# Side chains at the interface of a nanobody and PrtN

The target was the pyocin activator protein PrtN from Acinetobacter.

Target sequence: MKDAKLNIADFLFMQFRTATPTLENVCAVYYPHLCKAKQLEKARKMEFPFICFRIDNSQKSHYLVDLLDLAFVLDNSYKKHYEDFKKINPLIPKSGFLA

Starting nanobody, numbered sequentially rather than by an antibody scheme: QVQLQESGGGLVQPGGSLRLSCAASGFTVSNYRMSWVRQAPGEGREWVSSITPVRGRTYYDDSVKGRFTIARDNVKNTLYLLMDSLKSDDTAVYYCTTTMFDPLRGENTEVWGQGTQVTVSS

Folding the sequences together gives this model.
Amino acid sequence: MKDAKLNIADFLFMQFRTATPTLENVCAVYYPHLCKAKQLEKARKMEFPFICFRIDNSQKSHYLVDLLDLAFVLDNSYKKHYEDFKKINPLIPKSGFLA
Amino acid sequence: QVQLQESGGGLVQPGGSLRLSCAASGFTVSNYRMSWVRQAPGEGREWVSSITPVRGRTYYDDSVKGRFTIARDNVKNTLYLLMDSLKSDDTAVYYCTTTMFDPLRGENTEVWGQGTQVTVSS
Repeated sequence: MKDAKLNIADFLFMQFRTATPTLENVCAVYYPHLCKAKQLEKARKMEFPFICFRIDNSQKSHYLVDLLDLAFVLDNSYKKHYEDFKKINPLIPKSGFLA
Repeated sequence: QVQLQESGGGLVQPGGSLRLSCAASGFTVSNYRMSWVRQAPGEGREWVSSITPVRGRTYYDDSVKGRFTIARDNVKNTLYLLMDSLKSDDTAVYYCTTTMFDPLRGENTEVWGQGTQVTVSS
């Protein structure tokens, strides 16, 4: 049987149903405070931690995000956040008690 | 604490070459999208080039394609920008930078170096 842990890329594929979700859809989930104008500004300036691209050079084309880049960004961010949490709460048990 | 420090700028003639370096501390450059951004006097910041985490795919602004090469050395934890065929329009302060995602706040945190001056004059 495969490892029971769901990797982040598989989770994101189930969530977005594509390997290249639109930037708008990604931001609706992970940057809920960014309005559409700010999303487009940051994408044009390359200010996201992941690459945003358009399929063609049309100014009306949606920005797309590579799902694997997004998965890596999230994984890296979660690892950092979890390590910070452990520093604040050193008495929290690290072992699982579920059989 | 994360820090970036650029070096390698200078005065060069048109057609010349320079190699910029960006030493990183407090994080591993191969785990983040690293970028070069430049700013000419009196102008806004202009993105130049990026390299993706892990796989190292490279991207360039059209104005520098074929002339500039972004690279990294994971052993030295250092980002590079190899600049060839320099033009007067390339005169600017060059910054290395990265953007880190904060999943708790849904916000980005930017890390910038102090910049290195590149001057291309005839």

Every statement about binding here rests on computed assessments of predicted structures, not on measurements.

## 1. P53→R

The mutation P53→R put a long, charged side chain into the binder's CDR2, where proline had rested against the target's F72. The mutant was predicted to bind far worse than the starting design, which remained the running best. It could not be placed reliably on the target. Arginine may have been a poor substitute for a compact ring that both stiffened the loop and fitted an aromatic surface.

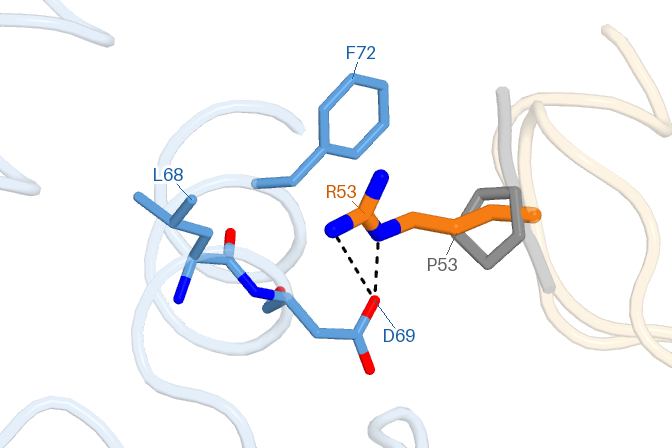
P53→R near the target's L68, D69 and F72, with the old side chain in gray, the new one in orange and target residues in blue. Dashes in these pictures mark polar contacts in a single prediction; the text counts only contacts that most of the models share.

## 2. L104→I

In CDR3, the binder's L104 lay against the target's H81, and L104→I moved the branch point of its side chain. Predicted binding was about the same, so the running best kept leucine. Isoleucine also touched H81, suggesting that this contact could accept either shape of aliphatic side chain.

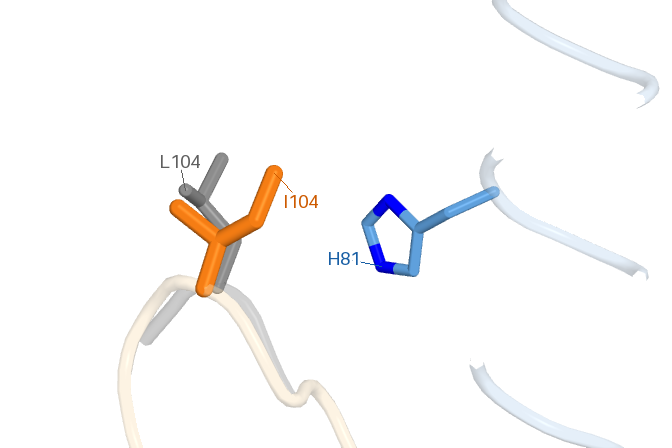
L104→I beside the target's H81.

## 3. N108→F

The binder's N108, in CDR3, leaned on the target's Y31 and hydrogen bonded both to that residue and to the backbone of E47. With N108→F, the nanobody was predicted to bind far worse, and the mutation was dropped. No dependable arrangement of the complex emerged. A phenyl ring cannot make the amide's hydrogen bonds, and it was probably also too bulky for the site.

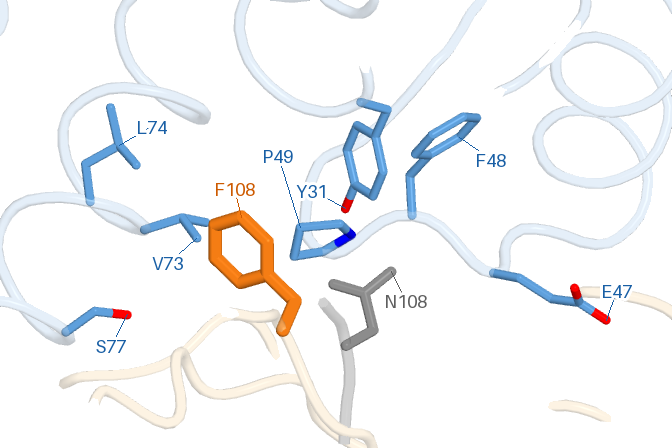
N108→F among target residues including Y31, E47, F48 and P49.

## 4. F101→P

F101→P changed a CDR3 residue whose ring nestled against the target's Y30, Y31 and L74, and whose backbone hydrogen bonded to S77. This mutant was predicted to bind much worse than the running best, and its position on the target was uncertain. Proline removed the aromatic ring and restricted the backbone, either of which could have disrupted the fit.

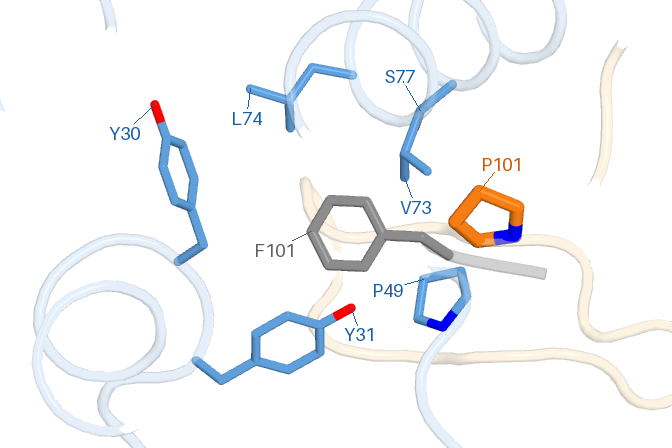
F101→P with the target's Y30, Y31, L74 and S77.

## 5. R55→W

The binder's R55, in CDR2, formed salt bridges with the target's D66 and D69. R55→W exchanged it for a large, neutral aromatic residue. Far worse binding was predicted, leaving the running best unchanged. Without a trustworthy model of the complex, this mutant alone could not distinguish the effect of losing the charge from that of adding a rigid, bulky ring.

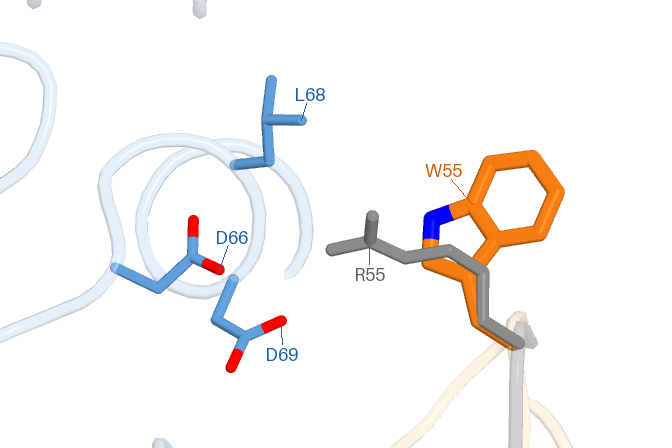
R55→W laid onto the earlier design's pose, near the target's D66, L68 and D69.

## 6. F101→K

F101→K placed a flexible, positive side chain in CDR3, where phenylalanine had met the target's Y30, Y31 and L74. The mutant was predicted to bind far worse and was set aside. Its contacts could not be assigned with confidence. Burying a charge among aromatic and aliphatic groups is generally costly, and that cost may have added to the loss of the ring.

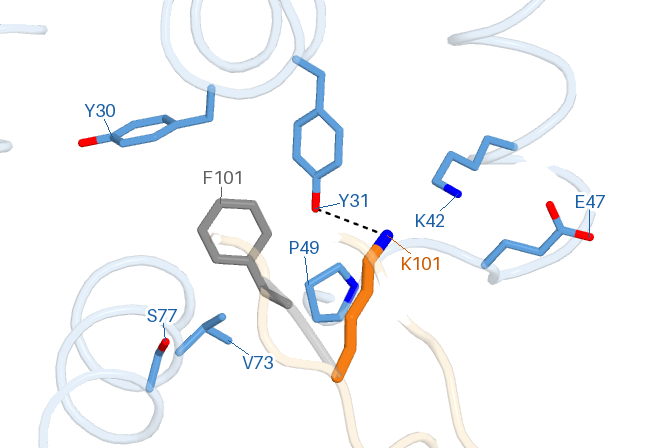
F101→K amid target residues including Y30, Y31, V73 and S77.

## 7. F101→T

The mutation F101→T replaced the same binder ring, with its contacts to the target's Y30, Y31 and L74, by a small, neutral, branched side chain. Again the prediction was for far worse binding, with no reliable placement, and phenylalanine stayed. Threonine has neither lysine's charge nor proline's locked backbone, so the missing ring looked like the common cause.

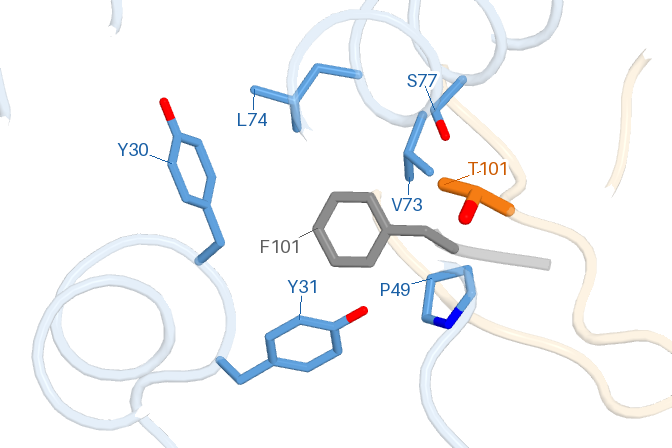
F101→T superimposed on the earlier design's pose, with the target's Y30, Y31, L74 and S77.

## 8. P103→S

Further along CDR3, the binder's P103 sat against S77 in a target helix. P103→S gave a mutant predicted to bind much worse, so the starting design was still the running best. The modelled complex was too uncertain to read. Serine is more polar and allows more backbone motion, so it may have weakened the local packing or loosened the loop that carried F101.

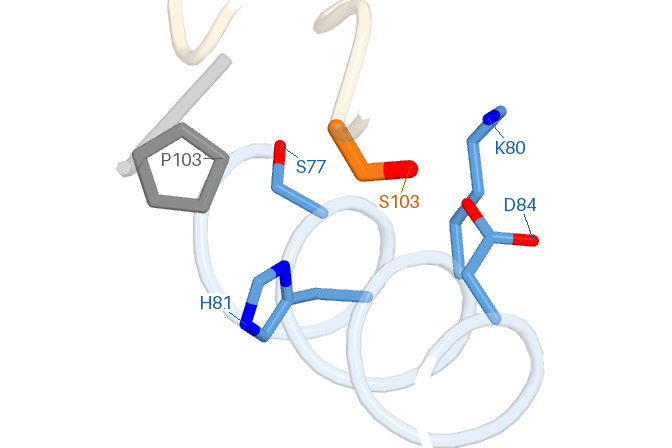
P103→S overlaid on the earlier design's pose, beside the target's S77, K80, H81 and D84.

## 9. R55→G

R55→G removed the CDR2 side chain that had paired with the target's D66 and D69. The mutant was predicted to bind better and became the running best. Glycine made no persistent contact with the target, and elsewhere the binder's N31 no longer touched the target's F72.

These lost contacts did not explain the gain, though they implied that the salt bridges of R55 were dispensable. Since glycine ranked above arginine, and tryptophan far below it, the loop may have benefited from less bulk or more backbone freedom here.

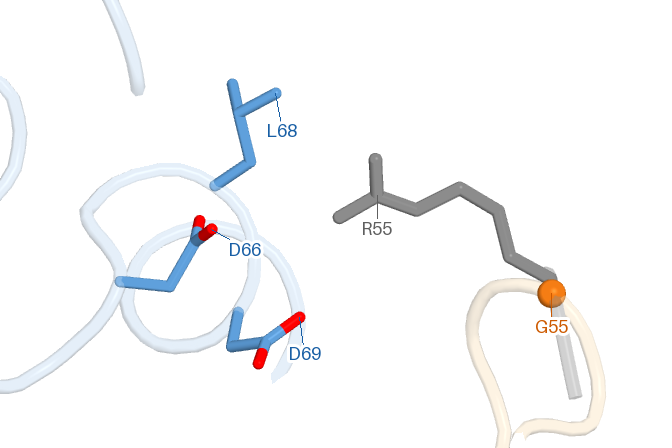
R55→G near the target's D66, L68 and D69.

## 10. R33→S

In the running best, now carrying G55, R33 of CDR1 hydrogen bonded to the target's backbone at M46 and F48 and lay along P49, F50 and I51. Shortening it by R33→S led to worse predicted binding, and the mutation was not kept. Serine made only a hydrogen bond to the backbone of the target's P49. It was probably too short to cover this loop and reach the original backbone partners.

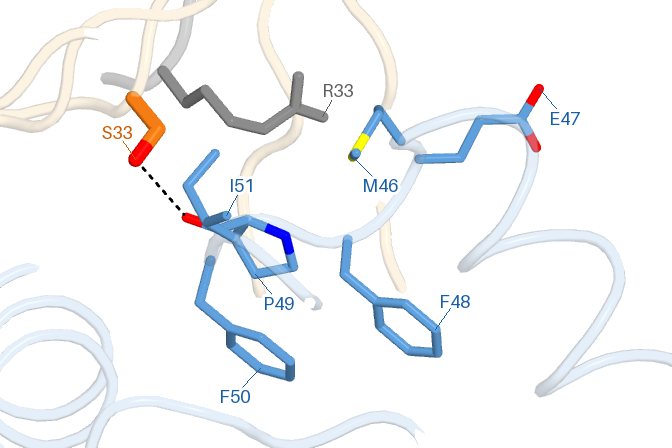
R33→S beside the target segment from M46 to I51.

## 11. P53→V

P53→V substituted another small, nonpolar residue for the CDR2 proline that touched the target's F72. This mutant was predicted to bind worse than the running best. Valine still met F72, and the binder's R57 gained a salt bridge with the target's D66, so the contacts offered no clear cause. Taken with the arginine mutant, the result suggested that proline's particular shape or backbone restraint mattered.

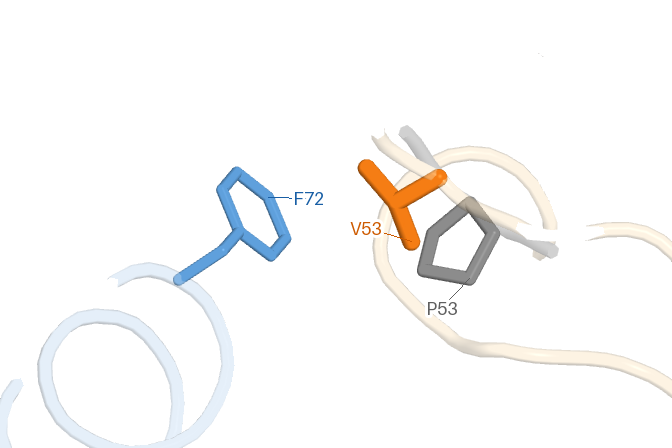
P53→V next to the target's F72.

## 12. Y59→W

The binder's Y59, in CDR2, rested on the target's I51, and Y59→W enlarged its aromatic system. Binding was predicted to be worse, so tyrosine was retained. Tryptophan touched I51 as well but found no additional partner. The contacts left the decline unexplained, although the larger ring may have fitted less comfortably.

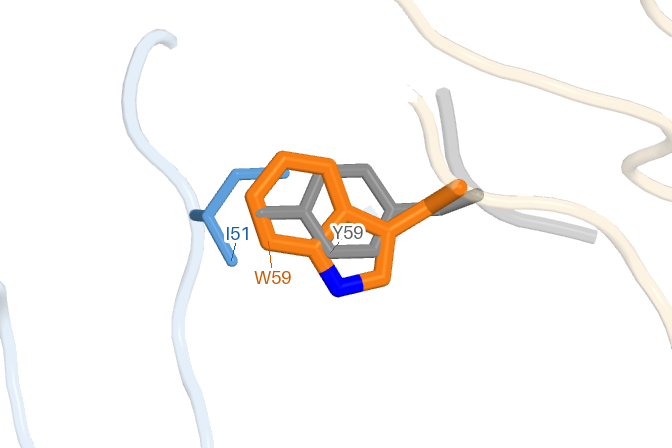
Y59→W alongside the target's I51.

## 13. G106→K

G106→K added a long, positive side chain to a CDR3 position whose backbone hydrogen bonded to the target's H33. The nanobody was then predicted to bind far worse, and the running best stood. No convincing bound structure was obtained. Glycine permits turns and close approaches that are difficult for other residues, and lysine may have prevented one of these.

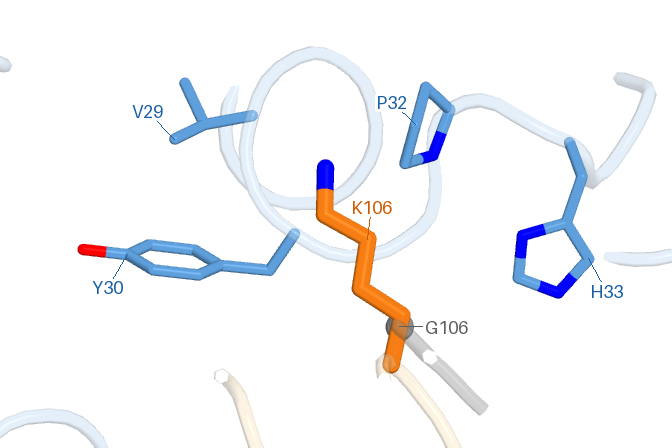
G106→K with the target's V29, Y30, P32 and H33.

## 14. N108→Q

N108→Q lengthened the CDR3 amide that engaged the target's Y31 and the backbone of E47. The mutant was predicted to bind worse and was not carried forward. Glutamine preserved the hydrogen bonds and the packing against Y31, but the binder's T99 lost its packing against E47. Accommodating the extra methylene may have displaced nearby residues, consistent with the size limit suggested by phenylalanine.

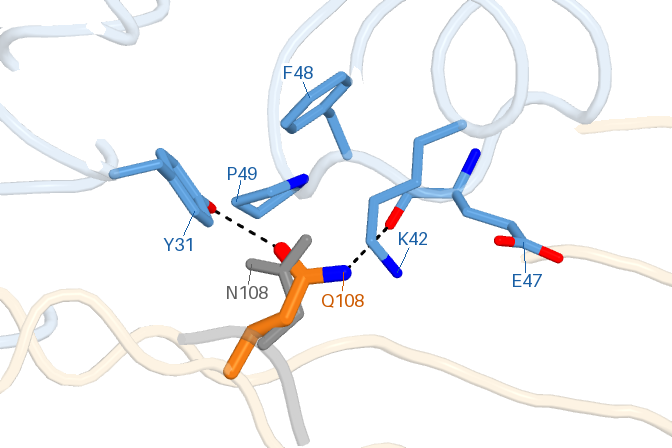
N108→Q among the target's Y31, K42, E47, F48 and P49.

## 15. F101→N

In the running best, F101 of CDR3 contacted the target's Y30, Y31, V73 and L74, with a backbone hydrogen bond to S77. F101→N introduced a small, polar amide. Predicted binding was far worse, and the mutation was discarded. The mutant's placement was unreliable, but its outcome matched those of proline, lysine and threonine, pointing to a need for a large hydrophobic side chain.

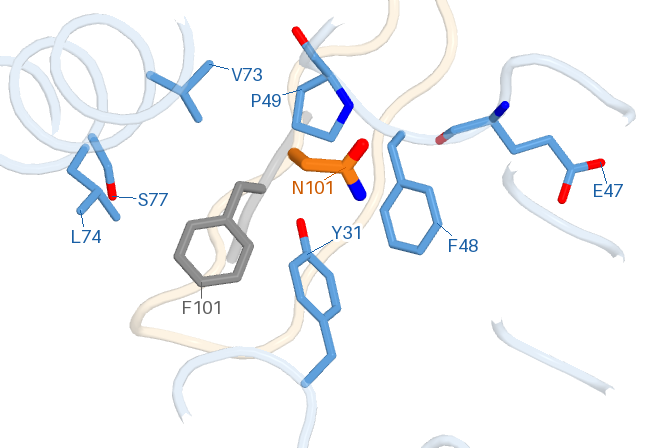
F101→N amid target residues including Y31, V73, L74 and S77.

## 16. Y32→H

The binder's Y32, in CDR1, hydrogen bonded to the target's N76. The Y32→H mutant was predicted to bind much worse, so the running best kept tyrosine. There was no credible pose from which to read new contacts. Histidine can form hydrogen bonds too, but its shorter reach and smaller ring may have failed to replace tyrosine at the interface or within the loop.

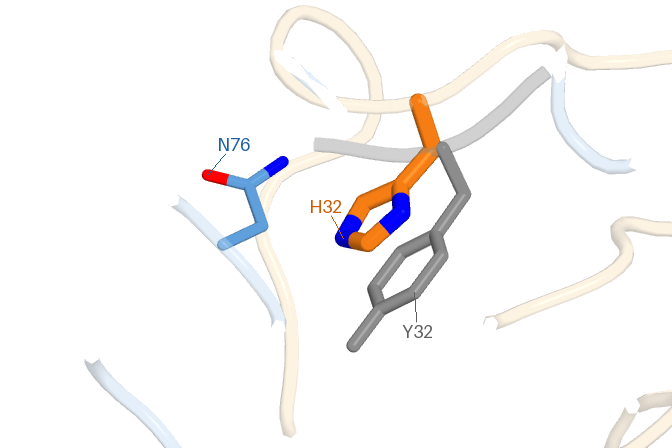
Y32→H near the target's N76.

## 17. N108→D

N108→D put a negative charge, with almost no change in size, on the CDR3 residue that hydrogen bonded to the target's Y31 and E47 backbone. Better binding was predicted, and this mutant, carrying G55 and D108, became the running best.

Aspartate kept the hydrogen bond and packing with Y31. It gave up the bond to E47 but now lay against the target's K42 and formed a salt bridge with it. Elsewhere, the binder's R57 paired with the target's D66. The likely advantage was a charge complementary to K42 without the added bulk of glutamine or phenylalanine.

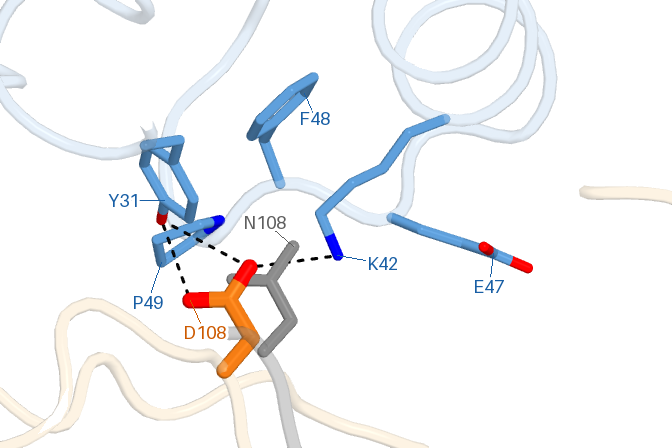
N108→D with the target's Y31, K42, E47, F48 and P49.

## 18. R33→K

R33→K exchanged one long, positive residue for another in CDR1, where arginine bonded to the target's backbone at M46 and F48 and covered P49, F50 and I51. The mutant was predicted to bind better, and K33 joined G55 and D108 in the running best.

Lysine made the same contacts, while the salt bridge between the binder's R57 and the target's D66 disappeared, so the contacts did not account for the improvement. Lysine had the reach that serine lacked, and its smaller tip may have fitted the backbone carbonyls more easily than arginine's did.

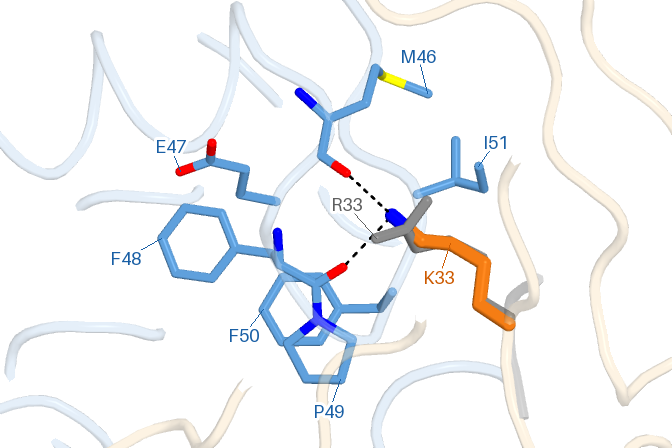
R33→K beside the target's M46, E47, F48, P49, F50 and I51.

## 19. T99→R

The binder's T99, in CDR3, hydrogen bonded to the backbone of the target's E47 and touched E47, F48 and P49. After T99→R, predicted binding was essentially unchanged, and the running best kept threonine.

Arginine maintained the packing and traded the backbone bond for a salt bridge with E47, but it also approached the target's positively charged K42. The binder's D102 and P103 gained contacts with the target's H81, and its E110 was no longer close to the like charge of E47. Meanwhile, the binder's F101 lost its backbone bond to S77, and D108 shifted its packing from K42 to P49. These gains and losses plausibly cancelled.

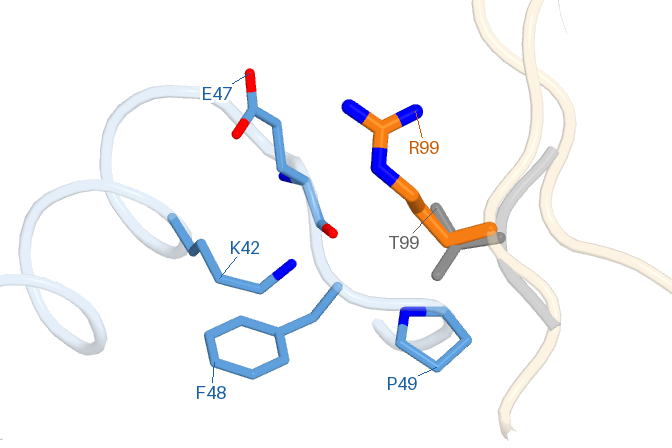
T99→R among the target's K42, E47, F48 and P49.

## The final design and what PrtN favored

The best design overall came from mutant 18 and combined R33→K, R55→G and N108→D. It was predicted to bind far better than the starting nanobody, and its interface was modelled with confidence.

Final sequence: QVQLQESGGGLVQPGGSLRLSCAASGFTVSNYKMSWVRQAPGEGREWVSSITPVGGRTYYDDSVKGRFTIARDNVKNTLYLLMDSLKSDDTAVYYCTTTMFDPLRGEDTEVWGQGTQVTVSS

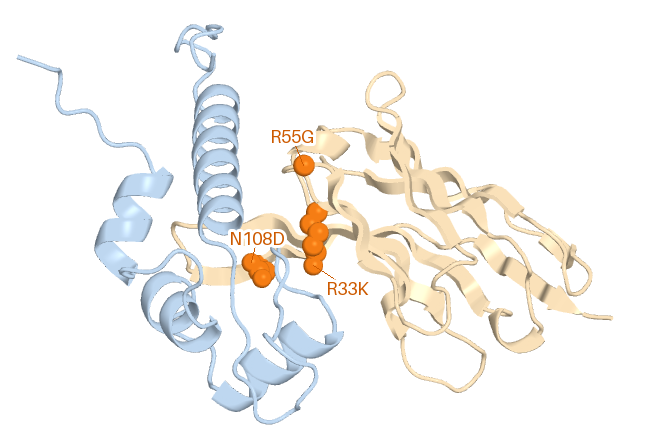
The whole final complex, with the target in pale blue, the binder in pale orange and the side chains that differ from the start as orange spheres.

In CDR3, the predictions favored phenylalanine at binder position 101, against the target's Y30, Y31 and L74, and a short, acidic residue at 108, between the target's Y31 and K42. In CDR1 they favored a long, positive side chain at 33, preferably lysine, reaching the backbone of the target's M46 and F48. Around these positions, the binder's P53 and V54 covered the target's F72, T52 and Y59 met I51, W47 touched M46, and R57 paired with D69.

Loop shape appeared to matter as well. The predictions preferred proline at binder positions 53 and 103 and glycine at 55 and 106. They also supported keeping Y32, although in the final model it was the backbone of the binder's N31 that bonded to the target's N76. Isoleucine at 104 and arginine at 99 were tolerated without clear benefit. The changes to avoid, on this computed evidence, were small or polar replacements for F101, a short side chain at 33, loss of either proline, and added bulk at 55, 59, 106 or 108.